Designing an antibody against a truncated hemoglobin

The surface this antibody covers is a largely hydrophobic pocket between helices, together with a neighboring helical face and a loop rich in charged residues. It belongs to the group 1 truncated hemoglobin of a Myxococcales bacterium. All structures and outcomes here are predictions from a modeled interface, not measurements.

The target sequence is: MSQTIYDKYGFDAISTIVHDFYGRVLKCDVTAPYFKGYNMERIIKHQTEFLCMLLGGPAKYKGRELEMAHRNLAISEEAFDEVADLLDETLEDHGLTDDEREAVIGAVGATRGVIVRET

The starting antibody Fv, numbered sequentially along each chain, is: VH: QVQLVQSGAEVKKPGASVKVSCKASGYSPGIPLISWVRQAPGQGIEWMGWIIIVVGTTNYAQKVQGRVTMTTDRSTSTAYMDLRSLRSDDTAVYYCARESLVFLFPASGYPGDYVWGQGTTVTVSS VL: DVVMTQSPLSLPVTLGQPASISCRSSQSLLSDYGYNELNWFQQRPGQSPRRLIYKASNRASGVPDRFSGSGSGTDFTLKISRVEAEDVGFYYCMQDLVVPYTFGGGTKVEIK

Backbone model:
Amino acid sequence: MSQTIYDKYGFDAISTIVHDFYGRVLKCDVTAPYFKGYNMERIIKHQTEFLCMLLGGPAKYKGRELEMAHRNLAISEEAFDEVADLLDETLEDHGLTDDEREAVIGAVGATRGVIVRET
Amino acid sequence: QVQLVQSGAEVKKPGASVKVSCKASGYSPGIPLISWVRQAPGQGIEWMGWIIIVVGTTNYAQKVQGRVTMTTDRSTSTAYMDLRSLRSDDTAVYYCARESLVFLFPASGYPGDYVWGQGTTVTVSS
Amino acid sequence: DVVMTQSPLSLPVTLGQPASISCRSSQSLLSDYGYNELNWFQQRPGQSPRRLIYKASNRASGVPDRFSGSGSGTDFTLKISRVEAEDVGFYYCMQDLVVPYTFGGGTKVEIK
């Protein structure tokens, strides 16, 4: 029987991936500044739930709930690309297949137009 | 701006199936999520489910679970809702609606517009 | 499933007068992030719905300022400060905190 990526890996594995990913993000000079001042425990919880939903798990959360504040965060092309690369590397290090990684990274690419601002 | 254009009205007999299309035109950034709802004559709005276009992940309302399939064709930017084993109480106007989801960065927390298609009337009668 | 109850079901109003619509949910709509996940939609005769209010009190883009939303937890209100002829139609609340998303039964606003 066909199984989802969520069914294959489970919540605990996905949570571990998200912790590792944001650990890498916070150590990277290009990406870390965009997260200054945020509660990383809450961000990791939100992103774990959202990734689980994207991968076929419980559909209890949508990412736009993360922030309602009126902020003009000018996220550069470089920062966006590096976040995407770090996520892809983290997924690979945790054993996701090329097809599984492509599905996740494709979803990330769809957010570029909302997130990236050069000025 | 995104616009959603749905397929034309359908008249069906009980036991048949219907497949409604919802084609997106224009640009909208973010992860597209297409919801399907219906509105029977003189009745309120009932949520049927959604599909996340990029991944193909679906979530169906329990009431229609087993009778509905939602799919996408990314090459034509079109979502489909296939409802099987039609009954007279499936007579309704069916709407698709699109929203954009944001992921990764915390600072872009605003909702996009909730964009609706024009509706597709499905009539199920003997 | 979260049950959404609207009142009144029919609301005849005089042009230029205020209108108020109530929506009650069977459970709190307050998210872990401090936002009430409650939407208001307007459906004019012969048209598809459009969103007026999101997260209980935020006006959607292009919506006139005579529309306002308030409330928290389980009790929510949509107000129209001065009803205009184009405000005729149905109004629905909807929760999107949990799947399945659920709508109120609707309120018909008409000019008396």
């Amino acid at each position: 029987m066909s199984q989802t990526i969520y069914d294959k890996y489970g919540f605990d594995a996905i949570s571990t991936i998200v912790h590792d990913f944001y650990g890498r993000v916070l150590k990277c000079d290009v990406t870390a500044p965009y997260f200054k001042g945020y509660n990383m425990e809450r961000i990791i919880k939100h992103q774990t739930e959202f990734l689980c939903m994207l991968l076929g798990g419980p559909a209890k959360y949508k990412g736009r709930e993360l922030e309602m504040a009126h902020r003009n965060l000018a996220i550069s092309e470089e920062a966006f690309d590096e976040v995407a690369d770090l996520l892809d590397e983290t997924l690979e290090d945790h054993g996701l297949t090329d097809d599984e990684r492509e599905a996740v990274i494709g979803a990330v690419g769809a957010t570029r137009g909302v997130i990236v601002r050069e000025t | 701006q995104v616009q959603l254009v749905q397929s034309g009205a359908e008249v069906k007999k009980p036991g048949a199936s219907v497949k409604v299309s919802c084609k997106a035109s224009g640009y909208s950034p973010g992860i597209p999520l297409i919801s399907w709802v219906r509105q029977a004559p003189g009745q309120g709005i009932e949520w049927m489910g959604w599909i996340i276009i990029v991944v193909g992940t679906t979530n169906y309302a329990q009431k229609v679970q087993g009778r509905v399939t939602m799919t996408t064709d990314r090459s034509t930017s079109t979502a489909y809702m296939d409802l099987r084993s039609l009954r007279s109480d499936d007579t309704a106007v069916y709407y698709c609606a699109r929203e954009s989801l944001v992921f990764l960065f915390p600072a872009s927390g605003y909702p996009g517009d909730y964009v609706w298609g024009q509706g597709t009337t499905v009539t199920v009668s003997s | 499933d979260v049950v959404m109850t609207q009142s009144p079901l029919s609301l005849p109003v005089t042009l230029g007068q205020p209108a108020s619509i109530s929506c009650r949910s069977s459970q709190s709509l307050l998210s872990d992030y401090g936002y009430n996940e409650l939407n208001w939609f307007q459906q004019r005769p012969g048209q598809s719905p459009r969103r007026l209010i999101y997260k209980a009190s935020n006006r959607a883009s292009g919506v006139p300022d005579r529309f306002s939303g308030s409330g928290s937890g389980t009790d929510f209100t949509l107000k129209i400060s001065r009803v205009e002829a184009e405000d005729v139609g149905f109004y629905y609340c909807m929760q999107d905190l949990v799947v399945p998303y659920t709508f109120g039964g609707g309120t018909k606003v008409e000019i008396k």

At the start, heavy-chain F103, L104, F105 and P106 of CDR-H3 reach into the pocket. CDR-H2 lies against target M53, L54 and A107, while heavy-chain E99 and light-chain D96 form salt bridges with target R64 in the charged loop. Each variant is made from the best design so far, called the reference, and compared with it.

What does light-chain L97F do in CDR-L3, where the leucine has no steady contact with the target? Predicted binding is about the same, and the starting design remains the reference. The phenylalanine only grazes target K60 and K62, so its extra surface probably finds little use here.

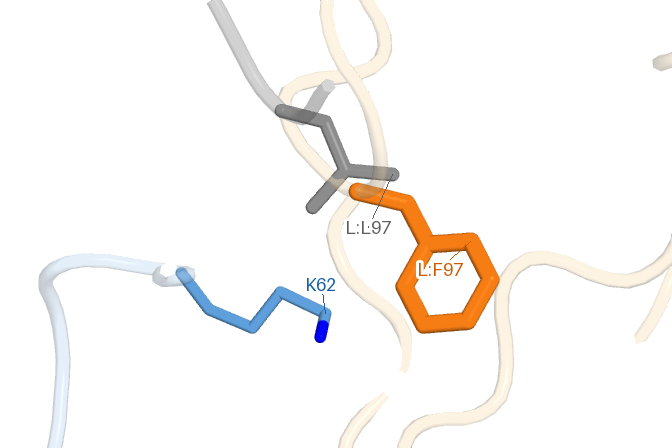
Light-chain L97F is shown near target K62, with the old side chain gray, the new one orange and the target blue. Only one of the repeated predictions is pictured each time, with dashes for its possible hydrogen bonds; some don't hold up in repeat predictions, and the text doesn't count them.

Does light-chain S31G matter, given that this CDR-L1 serine just brushes target E65? The variant ranks level with the reference and is set aside. Glycine remains at the fringe of E65. Elsewhere, heavy-chain T57 meets target G56 and light-chain Y33 meets target L66, without a net benefit. The serine side chain seems to contribute little.

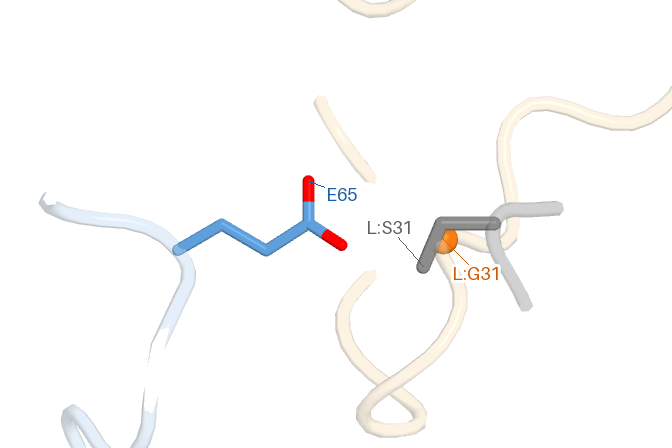
Light-chain S31G is shown beside target E65.

How does heavy-chain F103L fare, replacing a CDR-H3 ring that rests against target F50 and V108? It ranks worse and is not kept. The model cannot place this variant with confidence, so there are no contacts to explain the result. Leucine is smaller than phenylalanine but still hydrophobic, and that alone does not settle the cause.

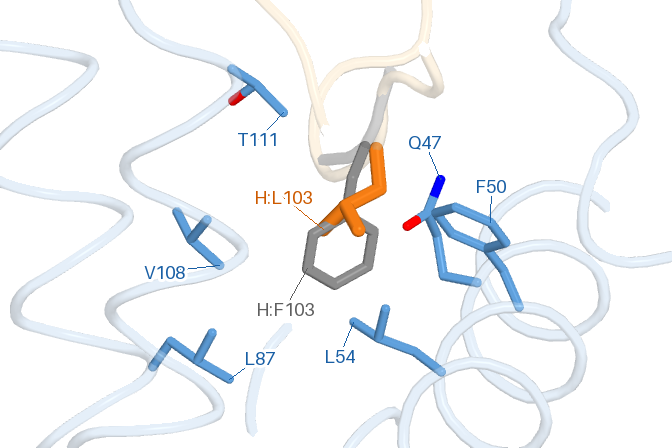
Heavy-chain F103L is shown among target Q47, F50, L54 and V108.

What follows from heavy-chain P29G + S108D, when the CDR-H1 proline lightly touches target V114 and the CDR-H3 serine skims V114 and I115? Predicted binding hardly moves, and the reference stays. The glycine has only glancing contact with target A110 and V114, while the aspartate lies against target N72 and forms a salt bridge with R117. Meanwhile, the bridge between light-chain D96 and target R64 disappears. One charge pair may offset the other, though the two changes cannot be judged separately.

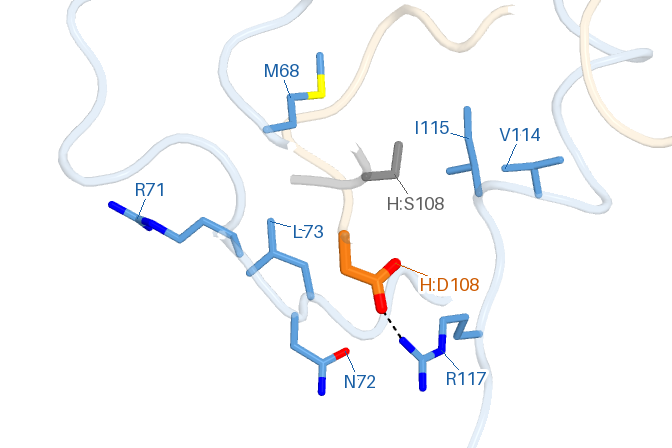
Heavy-chain S108D is shown with target N72, V114, I115 and R117.

What happens with heavy-chain I52R, at a CDR-H2 position that sits against target M53 and L54? By the model, the variant is less likely to bind, so isoleucine stays. No reliable bound arrangement emerges. A plausible reason is that a long, charged side chain is costly to bury against methionine and leucine, which offer it no compensating charge.

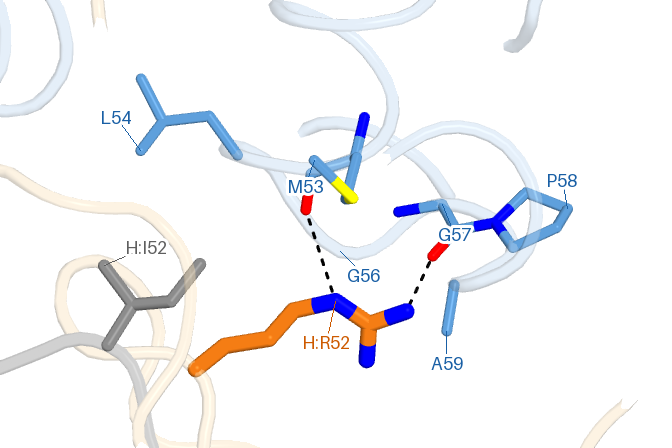
Heavy-chain I52R is shown near target M53, L54, G56 and A59.

How does the interface respond to heavy-chain G30V + light-chain Y35V? The CDR-H1 glycine is at the edge of target V114, and the CDR-L1 tyrosine grazes target E65, E67 and A69. The pair is computed to be unfavorable and is dropped. Its placement on the target is uncertain. Valine might restrict a backbone shape that glycine allows, or the lost tyrosine might matter, and this variant cannot tell them apart.

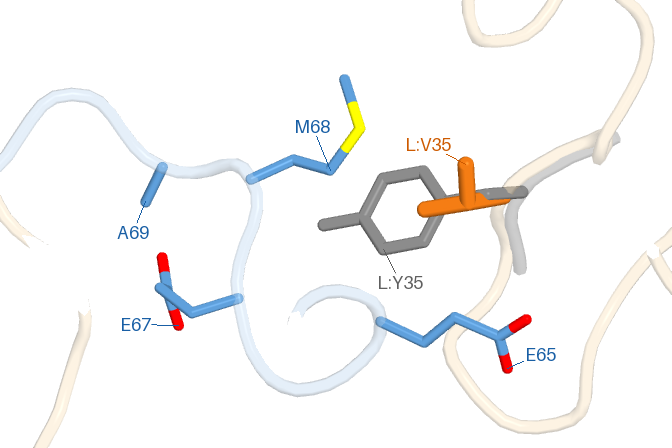
Light-chain Y35V, laid onto the earlier design's pose, is shown with target E65, E67, M68 and A69.

What about heavy-chain F103Y + Y110P, both in CDR-H3? The phenylalanine contacts target F50 and V108, while the original tyrosine scarcely reaches target E67. The ranking is essentially unchanged, and neither change is carried forward. Heavy-chain Y103 hydrogen-bonds to the backbone of target Q47 and fits against Q47, F50, L51 and V108, and the proline brushes target E65. Packing appears elsewhere at target K62 and L66, but light-chain D96 loses its salt bridge to target R64. The pocket seems to have room for a hydroxyl, with gains and losses perhaps canceling.

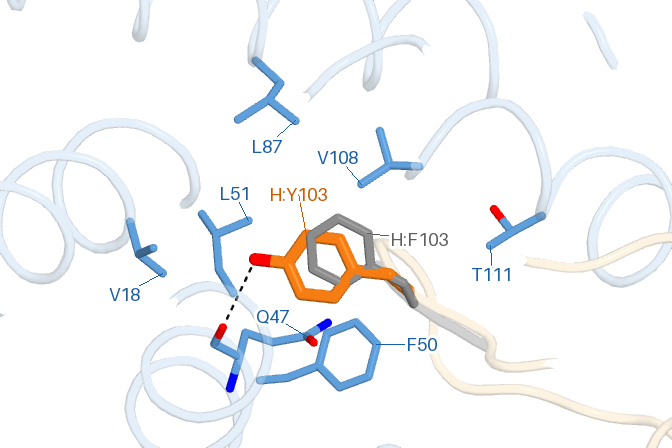
Heavy-chain F103Y is shown among target Q47, F50, L51 and V108.

Does heavy-chain V54I make a difference in CDR-H2, where the valine rests on target A107? Predicted binding is stronger, and this variant becomes the reference. Isoleucine keeps A107 and also reaches target G106, although heavy-chain W50 loses contact with target A59. Glycine and alanine leave a low spot on a helix surface, which a slightly longer hydrophobic side chain probably covers better.

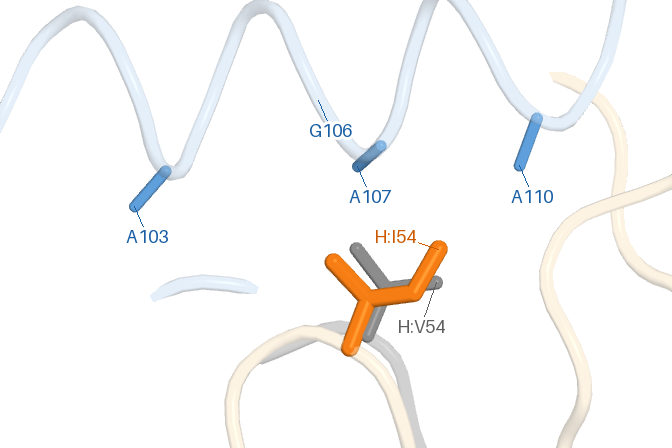
Heavy-chain V54I is shown against target A103, G106, A107 and A110.

What is the effect of heavy-chain G30V + L104Y? In the new reference, the glycine shares a backbone hydrogen bond with target A110. The leucine nestles against target F21, V83 and V108, with its backbone bonded to target Y22 and Q47. The variant ranks far worse and is discarded. The model finds no dependable pose for it. Tyrosine may be too bulky and polar for this part of the pocket, but G30V also appears in an earlier unfavorable pair, so neither change can be singled out.

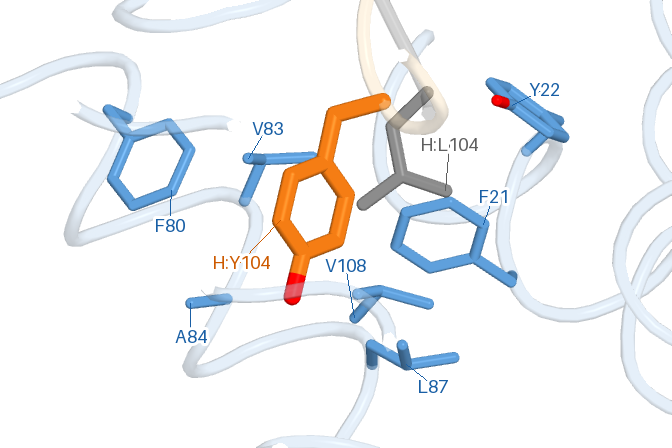
Heavy-chain L104Y is shown among target F21, Y22, V83, L87 and V108.

Where does light-chain L97F + Y101F lead? In the current reference, these CDR-L3 residues lie against target Y61 and K62, respectively. The pair is computed to be favorable, and both changes join heavy-chain V54I in the reference. Light-chain F97 contacts target Y61 and R64, while light-chain F101 stays on K62. Heavy-chain L33, W50 and I52 also gain packing against target K62, A59 and M53, respectively. Phenylalanine rings may suit the long hydrocarbon stems of lysine and arginine. L97F alone is neutral in the starting design, which points to Y101F or the combination, but the background differs and Y101F is not tested alone.

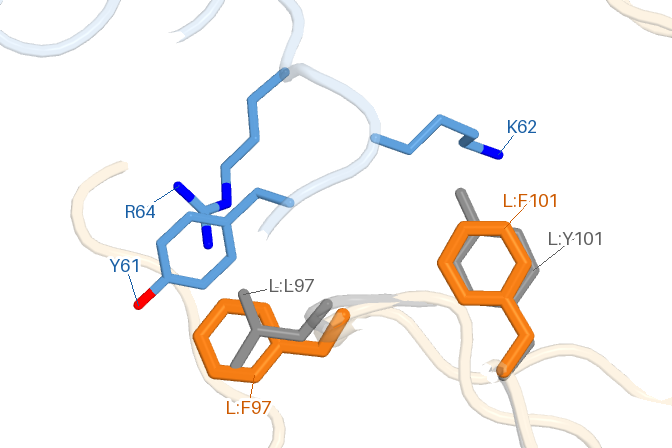
Light-chain L97F + Y101F is shown with target Y61, K62 and R64.

What comes of heavy-chain V55F, where the CDR-H2 valine touches target L54 and A103? The model makes this variant more likely to bind, and it takes over as the reference. The ring spans target L54, L55, A103, V104 and A107. Some packing is lost elsewhere, including heavy-chain I52 on target M53 and heavy-chain I54 on target G106. Filling the hydrophobic space between two helices probably outweighs those losses.

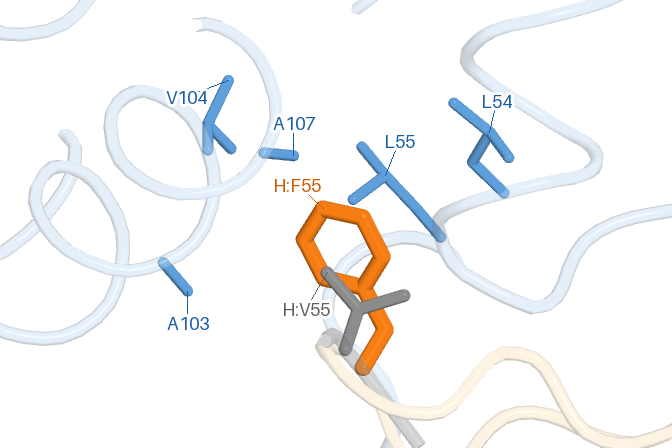
Heavy-chain V55F is shown with target L54, L55, A103, V104 and A107.

How does heavy-chain T57Y + S108Q compare? The CDR-H2 threonine hydrogen-bonds to the backbone of target L54 and lies against L55 and G56, while the CDR-H3 serine now hydrogen-bonds to target R117. Predicted binding is weaker, so the reference holds. The tyrosine keeps L55 and G56, reaches target T4 and bonds to the backbone of target I5, and the glutamine rests on target M68. Both original hydrogen bonds are gone. The larger residues apparently fail to make up for them, though either change could be responsible.

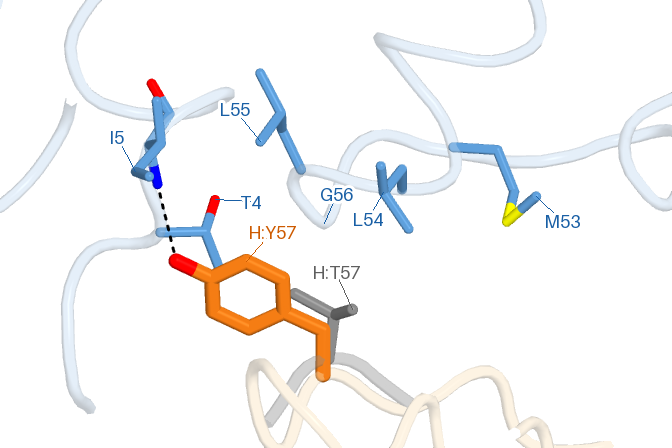
Heavy-chain T57Y is shown near target T4, I5, L54, L55 and G56.

What does heavy-chain I31Y bring to CDR-H1, where the isoleucine sits against target A107 and T111? It is computed to be strongly unfavorable and is rejected. The tyrosine keeps A107 but exchanges T111 for target L54. Heavy-chain T57 loses target L55, although heavy-chain I52, I54 and F105 gain contacts. A compact branched residue probably fits this helix better than a long ring, but the contacts do not explain the size of the drop.

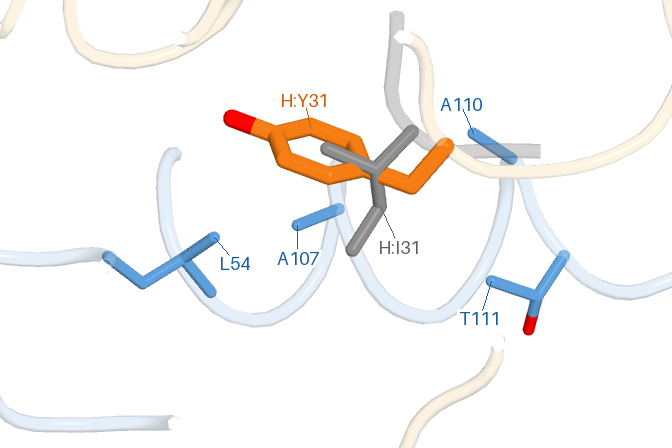
Heavy-chain I31Y is shown with target L54, A107, A110 and T111.

And heavy-chain P29G + light-chain V99A? The proline now lies against target G113 and V114, while the CDR-L3 valine only skims target A59. This pair ranks worse and is left behind. The glycine retains just faint contact with target A110 and V114, and the alanine makes a backbone hydrogen bond with A59. In CDR-H3, heavy-chain P106 loses target M68, and heavy-chain A107 loses its backbone bond to target L66. P29G is part of a neutral pair in the starting design, where the proline is hardly engaged. Removing it may cost more once it is seated, though V99A could also contribute.

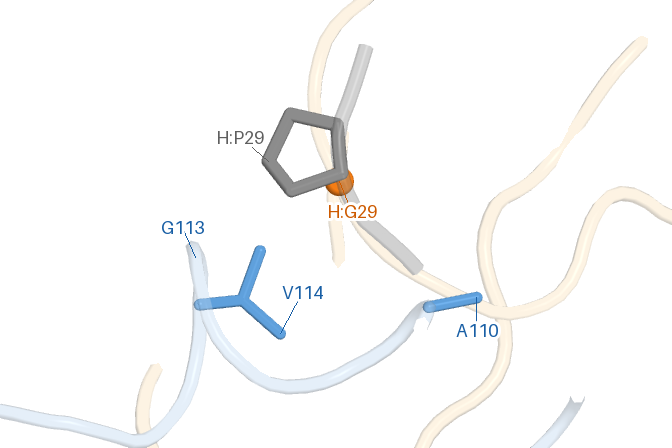
Heavy-chain P29G is shown beside target A110, G113 and V114.

How does heavy-chain F103L behave in the present reference, where the ring contacts target F50, L51 and V108? This time predicted binding is about the same, and phenylalanine is retained. Leucine keeps F50 and L51 and trades V108 for target L54. Heavy-chain F105 picks up V108 and heavy-chain L104 gains target Y22, while heavy-chain V102 loses target E65. Neighbors may be compensating for the smaller side chain. Since the same change is unfavorable in the starting design, its effect appears to depend on the rest of the interface.

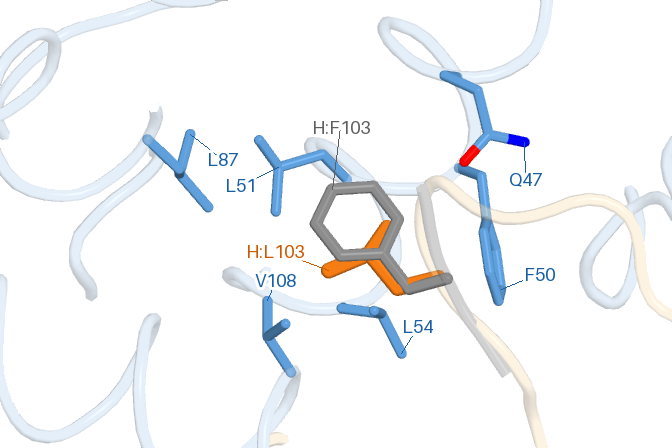
Heavy-chain F103L is shown among target F50, L51, L54 and V108.

The best design overall carries heavy-chain V54I + V55F and light-chain L97F + Y101F. It ranks far better than the start, and its interface is predicted with confidence.

Its sequence is: VH: QVQLVQSGAEVKKPGASVKVSCKASGYSPGIPLISWVRQAPGQGIEWMGWIIIIFGTTNYAQKVQGRVTMTTDRSTSTAYMDLRSLRSDDTAVYYCARESLVFLFPASGYPGDYVWGQGTTVTVSS VL: DVVMTQSPLSLPVTLGQPASISCRSSQSLLSDYGYNELNWFQQRPGQSPRRLIYKASNRASGVPDRFSGSGSGTDFTLKISRVEAEDVGFYYCMQDFVVPFTFGGGTKVEIK

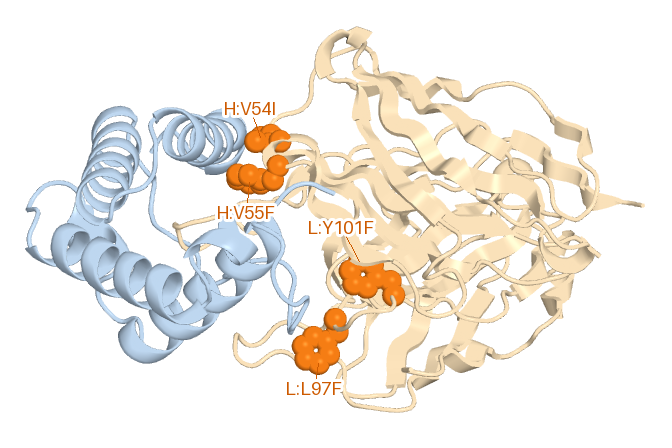
The whole final complex is shown with the target pale blue, the antibody pale orange and the side chains that differ from the start as orange spheres.

Against this target, the predictions favor a hydrophobic CDR-H3 seated in the pocket. Heavy-chain F103 meets target F50, L51 and V108, heavy-chain L104 meets target F21 and L87, and heavy-chain F105 meets target I75, F80, V83 and I115. Backbone hydrogen bonds to target Y22, Q47 and L66 accompany this packing, as do heavy-chain E99 paired with target R64 and heavy-chain S108 bonded to target R117. Heavy-chain position 103 accepts tyrosine or leucine in some settings, with no predicted gain.

The computed gains come from around the pocket. They favor somewhat larger hydrophobic residues in CDR-H2, with isoleucine at heavy-chain 54 over target A107 and phenylalanine at heavy-chain 55 between target L54 and V104. They also favor phenylalanines together at light-chain 97 and 101, beside target Y61 and K62.

The predictions argue against arginine at heavy-chain 52 and strongly against tyrosine at heavy-chain 31, preferring isoleucine at both. With less certainty, because the changes come in pairs, they favor keeping heavy-chain P29, G30 and L104, the small hydrogen-bonding heavy-chain T57 and S108, and light-chain Y35 and V99.